# Editing a minibinder against an IclR-ED domain

The starting design was a 68-residue helical minibinder set against an IclR-ED domain-containing protein from an unclassified Streptomyces. All structures and binding outcomes here were computed, and none was measured.

Target sequence, possibly one domain of the protein: MRLHRRMTEIGDAALALREYACGTITGQHVLLAVRDNDEALLVERLSAHDAVPVRFRVGERMALTTTGVGLVLLANAPVEVQERAVRDFTPGDGGDAIHTAEDLRRSLAEVRRGDYAVARRADPRSPRTTAAAPVRGREDVVAALSVVAPTPKFDSAAYVPAVRATDRAISRQLQSTEAAR

Starting binder: MTIEEYIDLYLDMLGIRSPEDREEAKRKFWALARREYRRGRIRSDSEALEALFEFLMERRERIRRANR

Structure prediction before any mutation:
């Protein structure tokens, strides 16, 4: 019962992403991820035809502490999941920006307050920056959406509002679909 | 970046390319913005850009339906 509902929610979110995706025209990738226990699971990727390939594949699992989608999922996870991540935090778990458990707590609070995350990956050959926001069903966050762009081309003043608007459209669609059941 | 430059960026991101569609989207956006201003709705720059992008997503859907 609970598994069937979750699979339906994930499918509905992926369908909505295909409808409302932004950013696929300017060398960008759009990602949709869900939380599975203490990991983020990539469930959809839409890429511009001229985008440089990202390393992540659909079905890949990622740490909740190293990615924009991961931070959004973790910040909105049950408190025991959040506390486990903080308690078990080790150097390197937060990638470039989160160095301590206290940094992680602060980042999670900021994500909850702002309803988005920005995360940078310092790949020397191809640095990437992401903006991520939560996809909400009627009762909870069911997924996280992100736009990934090369860091030199990432304009947070433009991309954060675009991601948030896209997220709101997807969330409204998902909530409407849930109400019809 | 100016509001006009953001509008052009977002039209690009959403694939609204024809000069006719772009000009119509701008006209309709500014008409809506004047009404919201008269209602005393004051927004941060981020909230305004979010509303702009949302509005342009609706224009994209209209264009898609017209092309079917």
């Amino acid at each position: 019962m609970r598994l069937h509902r979750r699979m339906t929610e994930i499918g509905d979110a992926a369908l909505a992403l295909r409808e409302y995706a932004c950013g696929t025209i300017t060398g960008q990738h759009v990602l949709l991820a869900v939380r599975d226990n203490d990991e983020a699971l990539l469930v959809e990727r839409l890429s511009a035809h001229d985008a440089v390939p990202v390393r992540f594949r659909v079905g890949e699992r990622m740490a909740l502490t190293t990615t924009g989608v991961g931070l959004v999922l973790l910040a909105n996870a049950p408190v025991e999941v959040q506390e486990r991540a903080v308690r078990d935090f080790t150097p390197g778990d937060g990638g470039d920006a989160i160095h301590t458990a206290e940094d992680l707590r602060r980042s999670l609070a900021e994500v909850r307050r702002g309803d988005y995350a920005v995360a940078r990956r310092a790949d020397p050959r191809s640095p990437r920056t992401t903006a991520a926001a939560p996809v909400r069903g009627r009762e909870d966050v069911v997924a996280a959406l992100s736009v990934v762009a090369p860091t030199p081309k990432f304009d947070s003043a433009a991309y954060v509002p675009a991601v948030r608007a896209t997220d709101r459209a997807i969330s409204r669609q998902l909530q409407s679909t849930e109400a019809a059941r | 970046m100016t509001i006009e430059e953001y509008i052009d960026l977002y039209l690009d991101m959403l694939g609204i390319r024809s000069p006719e569609d772009r000009e119509e989207a701008k006209r309709k956006f500014w008409a809506l913005a004047r009404r919201e201003y008269r209602r005393g709705r004051i927004r941060s720059d981020s909230e305004a850009l979010e509303a702009l992008f949302e509005f342009l997503m609706e224009r994209r859907e209209r264009i898609r339906r017209a092309n079917r």

On binder helix 1, Y6, Y10 and M13 rested on the target's A157–Y159. From helix 3, L49, F53 and M57 covered a largely nonpolar target surface including P161, A162, A165 and T166. Binder E50 and E54 paired with target arginines, while R60 and R64 hydrogen-bonded to the target backbone at A21 and E19.

Each step edited the best design so far, called the template, and was compared with it.

## Step 1: W30R

W30R, in binder helix 2, came out ahead in the prediction and entered the template. Neither tryptophan nor arginine made steady contact with the target, so the contacts leave the gain unexplained.

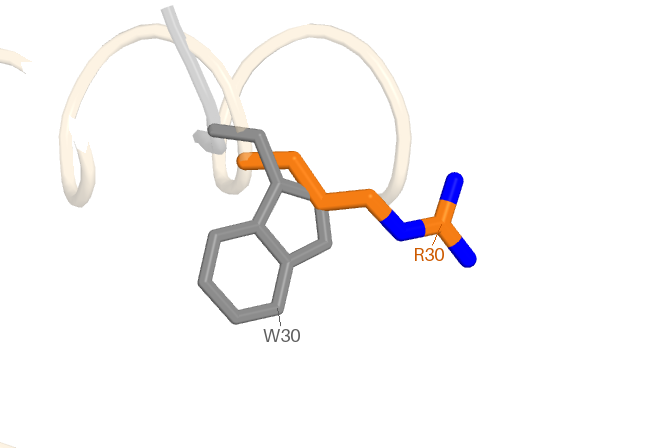
W30R, with no target residue near enough to draw; close-ups show old side chains in gray, new ones in orange and target residues in blue. Only one of the repeated predictions is pictured each time, with dashes for its possible hydrogen bonds; the discussion ignores those that don't recur across predictions.

## Step 2: L49D and R60I

Together, L49D and R60I fell far behind in the prediction. In the template, L49 lay against target P161 and R60 only grazed target E19, Y20 and A21. The variant could not be placed reliably. Putting a charge against proline may have been costly, but neither edit was isolated.

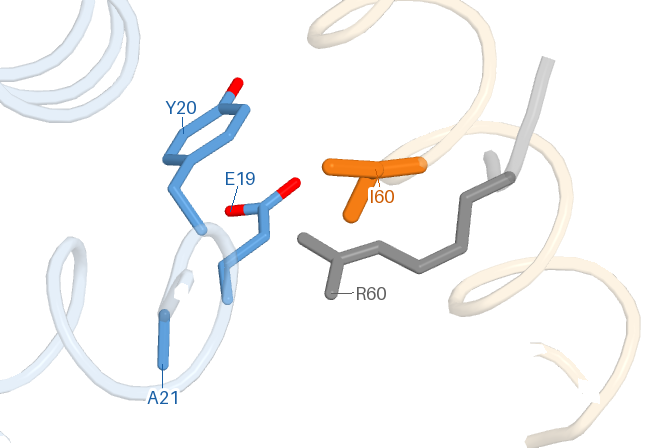
R60I overlaid on the earlier design's pose, beside target E19, Y20 and A21.

## Step 3: Y6I

The prediction put Y6I ahead, and it was carried forward. Tyrosine had touched target A157 and A158, whereas isoleucine touched only A158. Binder M1, L9 and Y10 gained contacts with target D155, Y159 and A162, respectively, although E54 lost its salt bridge to target R172. The smaller side chain may have let helix 1 settle more snugly.

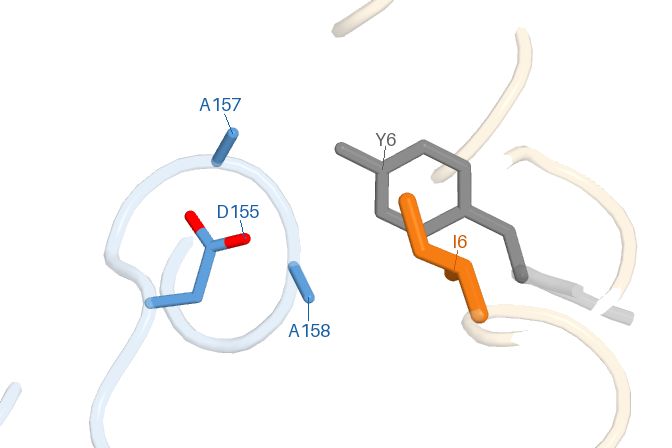
Y6I with target D155, A157 and A158.

## Step 4: Y10M

Y10M finished far behind in the prediction. Tyrosine had packed against target A158 and A162 and hydrogen-bonded to the A158 backbone. Methionine, which has no hydroxyl, merely brushed this patch. The binder shifted and lost its contacts with target C22 and G23, suggesting that tyrosine helped fix its position.

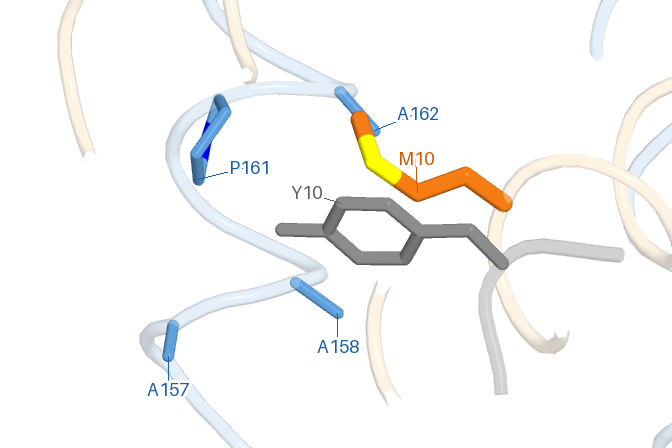
Y10M with target A157, A158, P161 and A162.

## Step 5: M57S

With M57S, the design came out far behind in the prediction. Methionine had spanned target A165, T166 and A169, while serine only skimmed target Y20. Binder M13, F53 and E54 also lost packing. Serine was probably too short and polar to fill this space.

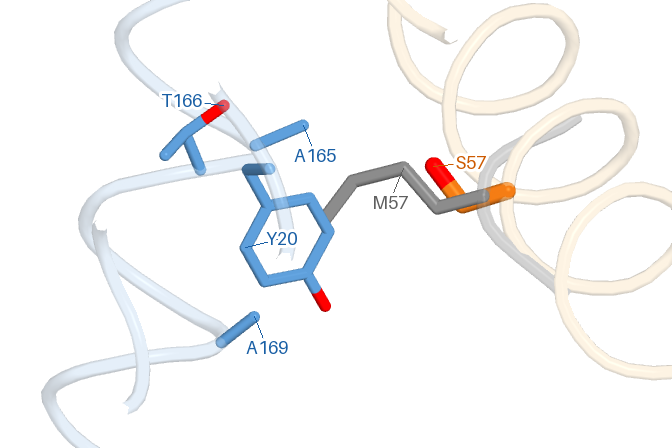
M57S with target Y20, A165, T166 and A169.

## Step 6: L49F and R60E

The pair L49F and R60E landed behind in the prediction. Phenylalanine kept leucine's contact with target P161. R60, however, had hydrogen-bonded to the target backbone at E19, Y20 and A21 in this template, and glutamate made no lasting contact. A carboxylate cannot donate hydrogen bonds as arginine does, which may explain the loss, though L49F could share responsibility.

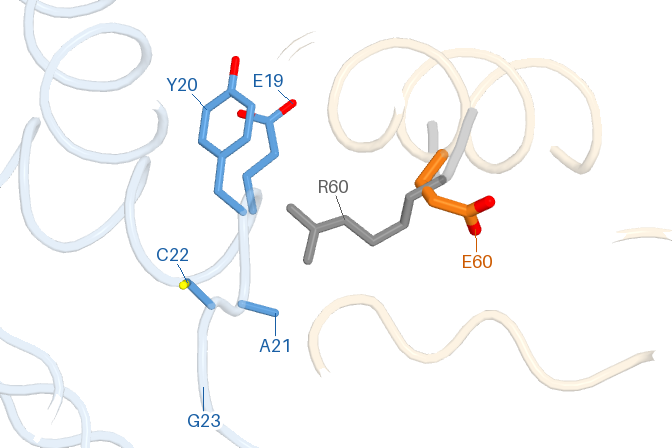
R60E beside the target stretch from E19 to G23.

## Step 7: F53W

F53W came out behind in the prediction. Tryptophan preserved the packing on target A162 and A165 and added a hydrogen bond to target T166. Yet it gave up phenylalanine's contact with target C22, and binder M13 lost C22 and G23. The larger ring may have disturbed more than its new bond repaid.

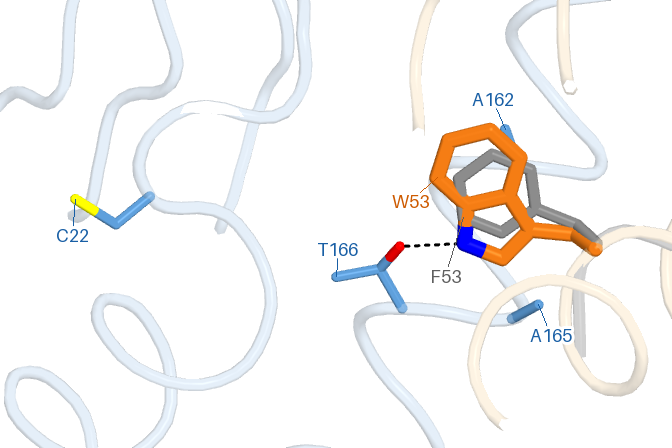
F53W with target C22, A162, A165 and T166.

## Step 8: A31E and M57L

A31E and M57L together moved ahead in the prediction, and both joined the template. Position 31, in helix 2, had no steady target contact before or after. At 57, methionine's packing on target A165, T166 and A169 gave way to leucine against the ring of target Y20.

Binder E54 and E58 gained salt bridges to target R172 and I6 reached target A157, while some contacts elsewhere disappeared. Leucine may have seated helix 3 better, but the credit cannot be divided between the edits.

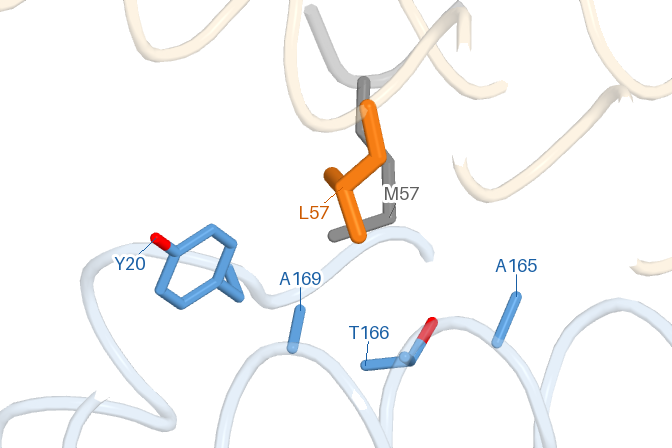
M57L with target Y20, A165, T166 and A169.

## Step 9: E58D

E58D trailed the new template in the prediction. Glutamate had formed a salt bridge with target R172, and aspartate held no steady contact. The charge was unchanged, so the side chain, one carbon shorter, probably lacked the reach.

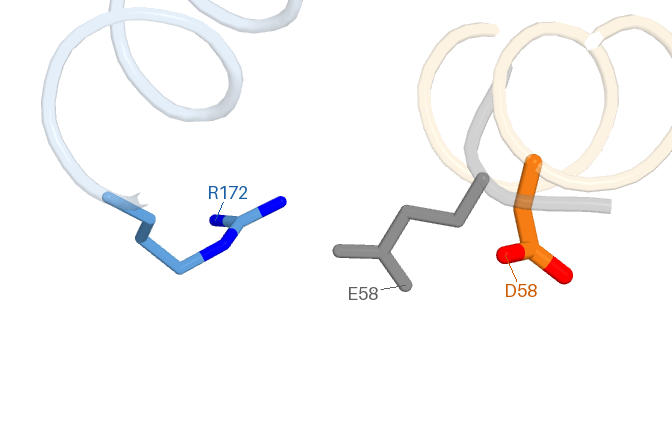
E58D with target R172.

## Step 10: R64L

The prediction placed R64L behind. Arginine had hydrogen-bonded to the backbone of target E19, which a leucine side chain cannot do, and leucine found no stable contact instead. New packing between binder M13 and target I25 apparently did not compensate.

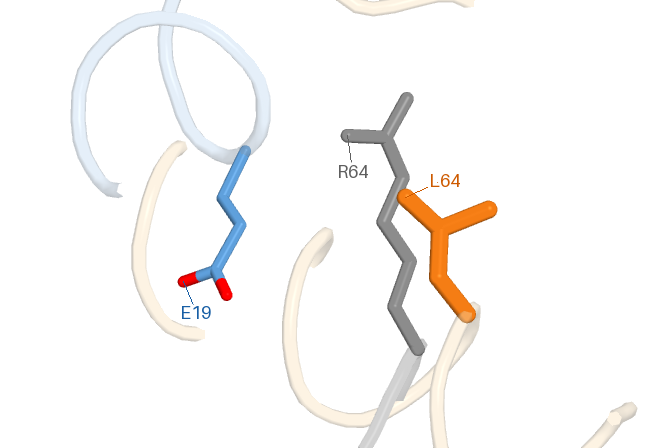
R64L with target E19.

## Step 11: L49G

L49G dropped far behind in the prediction. Glycine hardly touched target P161, which leucine had covered, and binder I6, E58 and E61 lost contacts too. This lone edit suggests that the side chain at 49 mattered, although glycine may also have loosened helix 3.

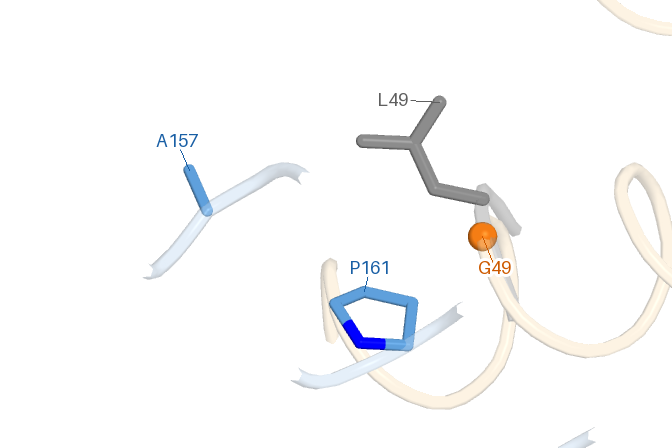
L49G with target A157 and P161.

## Step 12: L57F

Editing L57F left the design far behind in the prediction. Phenylalanine still packed against target Y20, but binder R64 lost its hydrogen bond to the target E19 backbone. The rigid ring may have fitted less well than leucine, though the contacts hardly explain so large a drop.

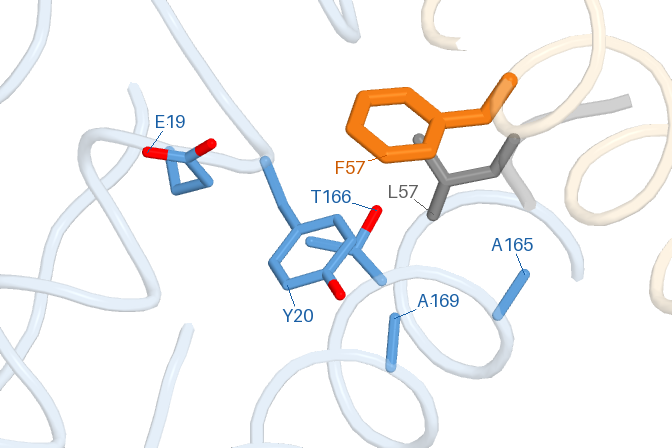
L57F with target E19, Y20, A165, T166 and A169.

## Step 13: L49Y and E58L

Combined, L49Y and E58L came out far behind in the prediction. Tyrosine stayed on target P161, but leucine at 58 gave up the salt bridge to target R172, and binder I6 and E61 lost packing. Losing that bridge echoed E58D, while the bulkier residue at 49 may have added to the cost.

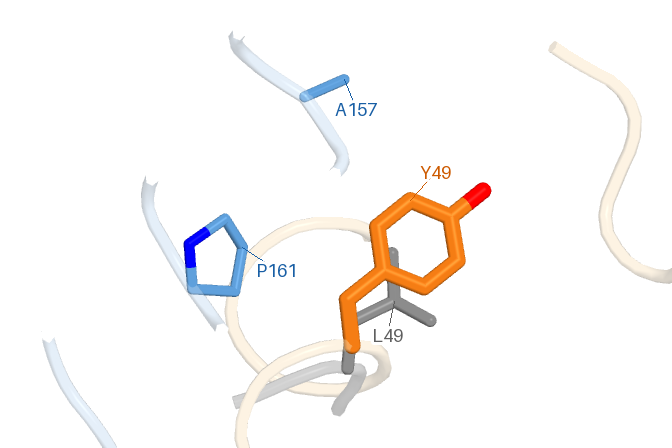
L49Y with target A157 and P161.

## Step 14: L57Y

L57Y ended behind in the prediction. Tyrosine remained against target Y20, but the binder shifted, parting its E61 from that ring and its R64 from the target E19 backbone. As with phenylalanine, aromatic bulk here seemed to disrupt contacts farther along helix 3.

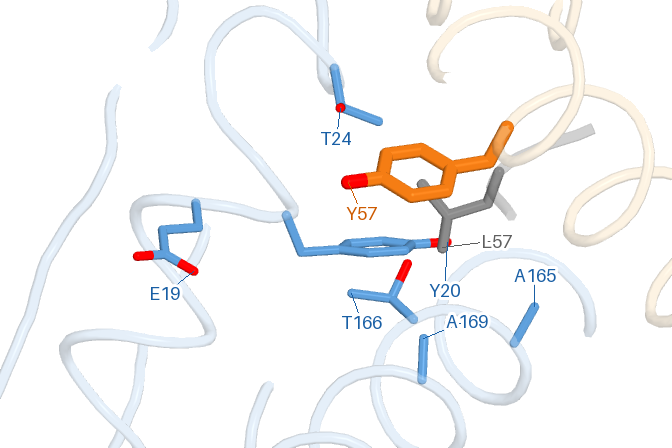
L57Y with target E19, Y20, T24, A165, T166 and A169.

## Step 15: E50M and F53V

The prediction left E50M with F53V far behind. E50 had packed against target P161, R164 and A165 and formed a salt bridge with R164, while F53 covered target A162 and A165. No dependable binding arrangement emerged for the variant. Losing the charge, the ring or both could have been responsible.

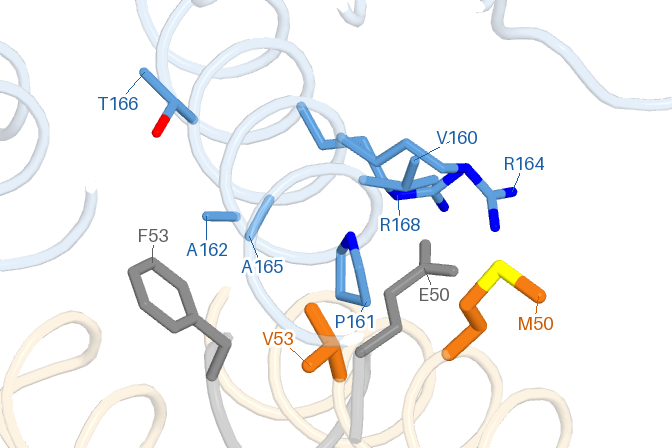
E50M and F53V with the target helix around P161, A162, R164 and A165.

## Step 16: F53L and E54Q

F53L with E54Q fell behind in the prediction. Leucine retained the contacts with target A162 and A165. Neutral glutamine touched A165 but lost glutamate's salt bridges to target R168 and R172. Binder M13 gained packing, while E61 and R64 lost contacts. The missing charge is a plausible cause, though neither edit was tested alone.

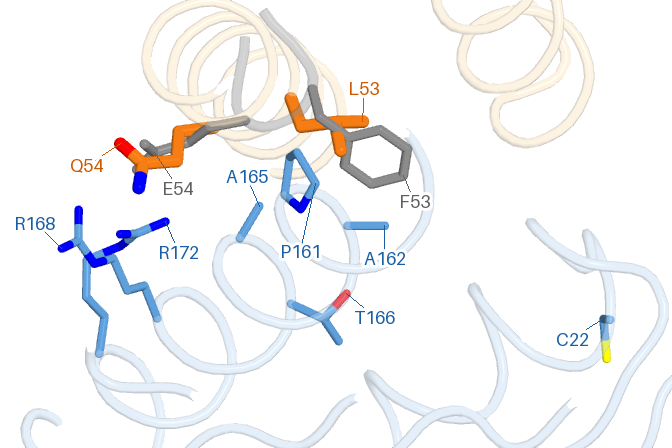
F53L and E54Q with target residues including A162, A165, R168 and R172.

## Step 17: R68F

R68F came out about level in the prediction, and the template stayed unchanged. Neither side chain at the binder's last position engaged the target steadily, consistent with the lack of effect.

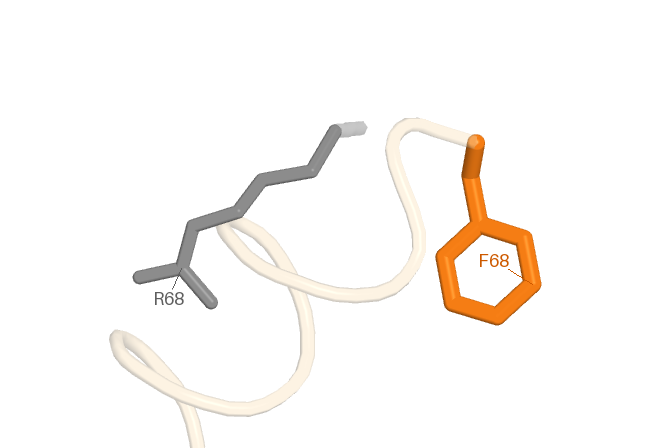
R68F, with the old binder overlaid on the new pose and no target residue near enough to draw.

## The resulting design

The best design was the template from step 8, carrying Y6I, W30R, A31E and M57L. It came out far ahead of the start in the prediction, with a confidently modelled interface.

Final binder: MTIEEIIDLYLDMLGIRSPEDREEAKRKFRELARREYRRGRIRSDSEALEALFEFLLERRERIRRANR

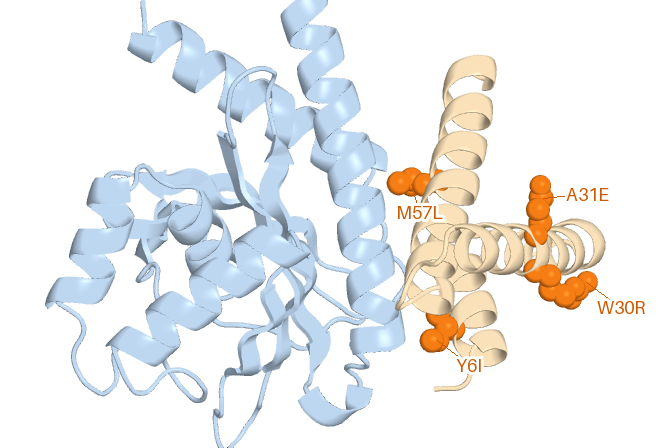
The final complex, with the target in pale blue, the binder in pale orange and side chains that differ from the start as orange spheres.

## What this target wants from a binder

The predictions favored close-fitting side chains over the target's alanine-rich helical surface: isoleucine at binder position 6, tyrosine at 10 for both packing and a backbone hydrogen bond, leucine at 49 against target P161, and phenylalanine at 53. At 57, leucine against target Y20 did better than either aromatic tried.

Around this core, they favored glutamates at binder 50, 54 and 58, facing target R164, R168 and R172, and arginines at 60 and 64 near the target's E19–A21 backbone. The evidence was clearest for E58 and R64, since the others were changed only in pairs.

The predictions argued against stripping away side-chain bulk at 49 or 57, enlarging the ring at 53, placing aromatics at 57, and shortening or removing the charged side chains that reached the target.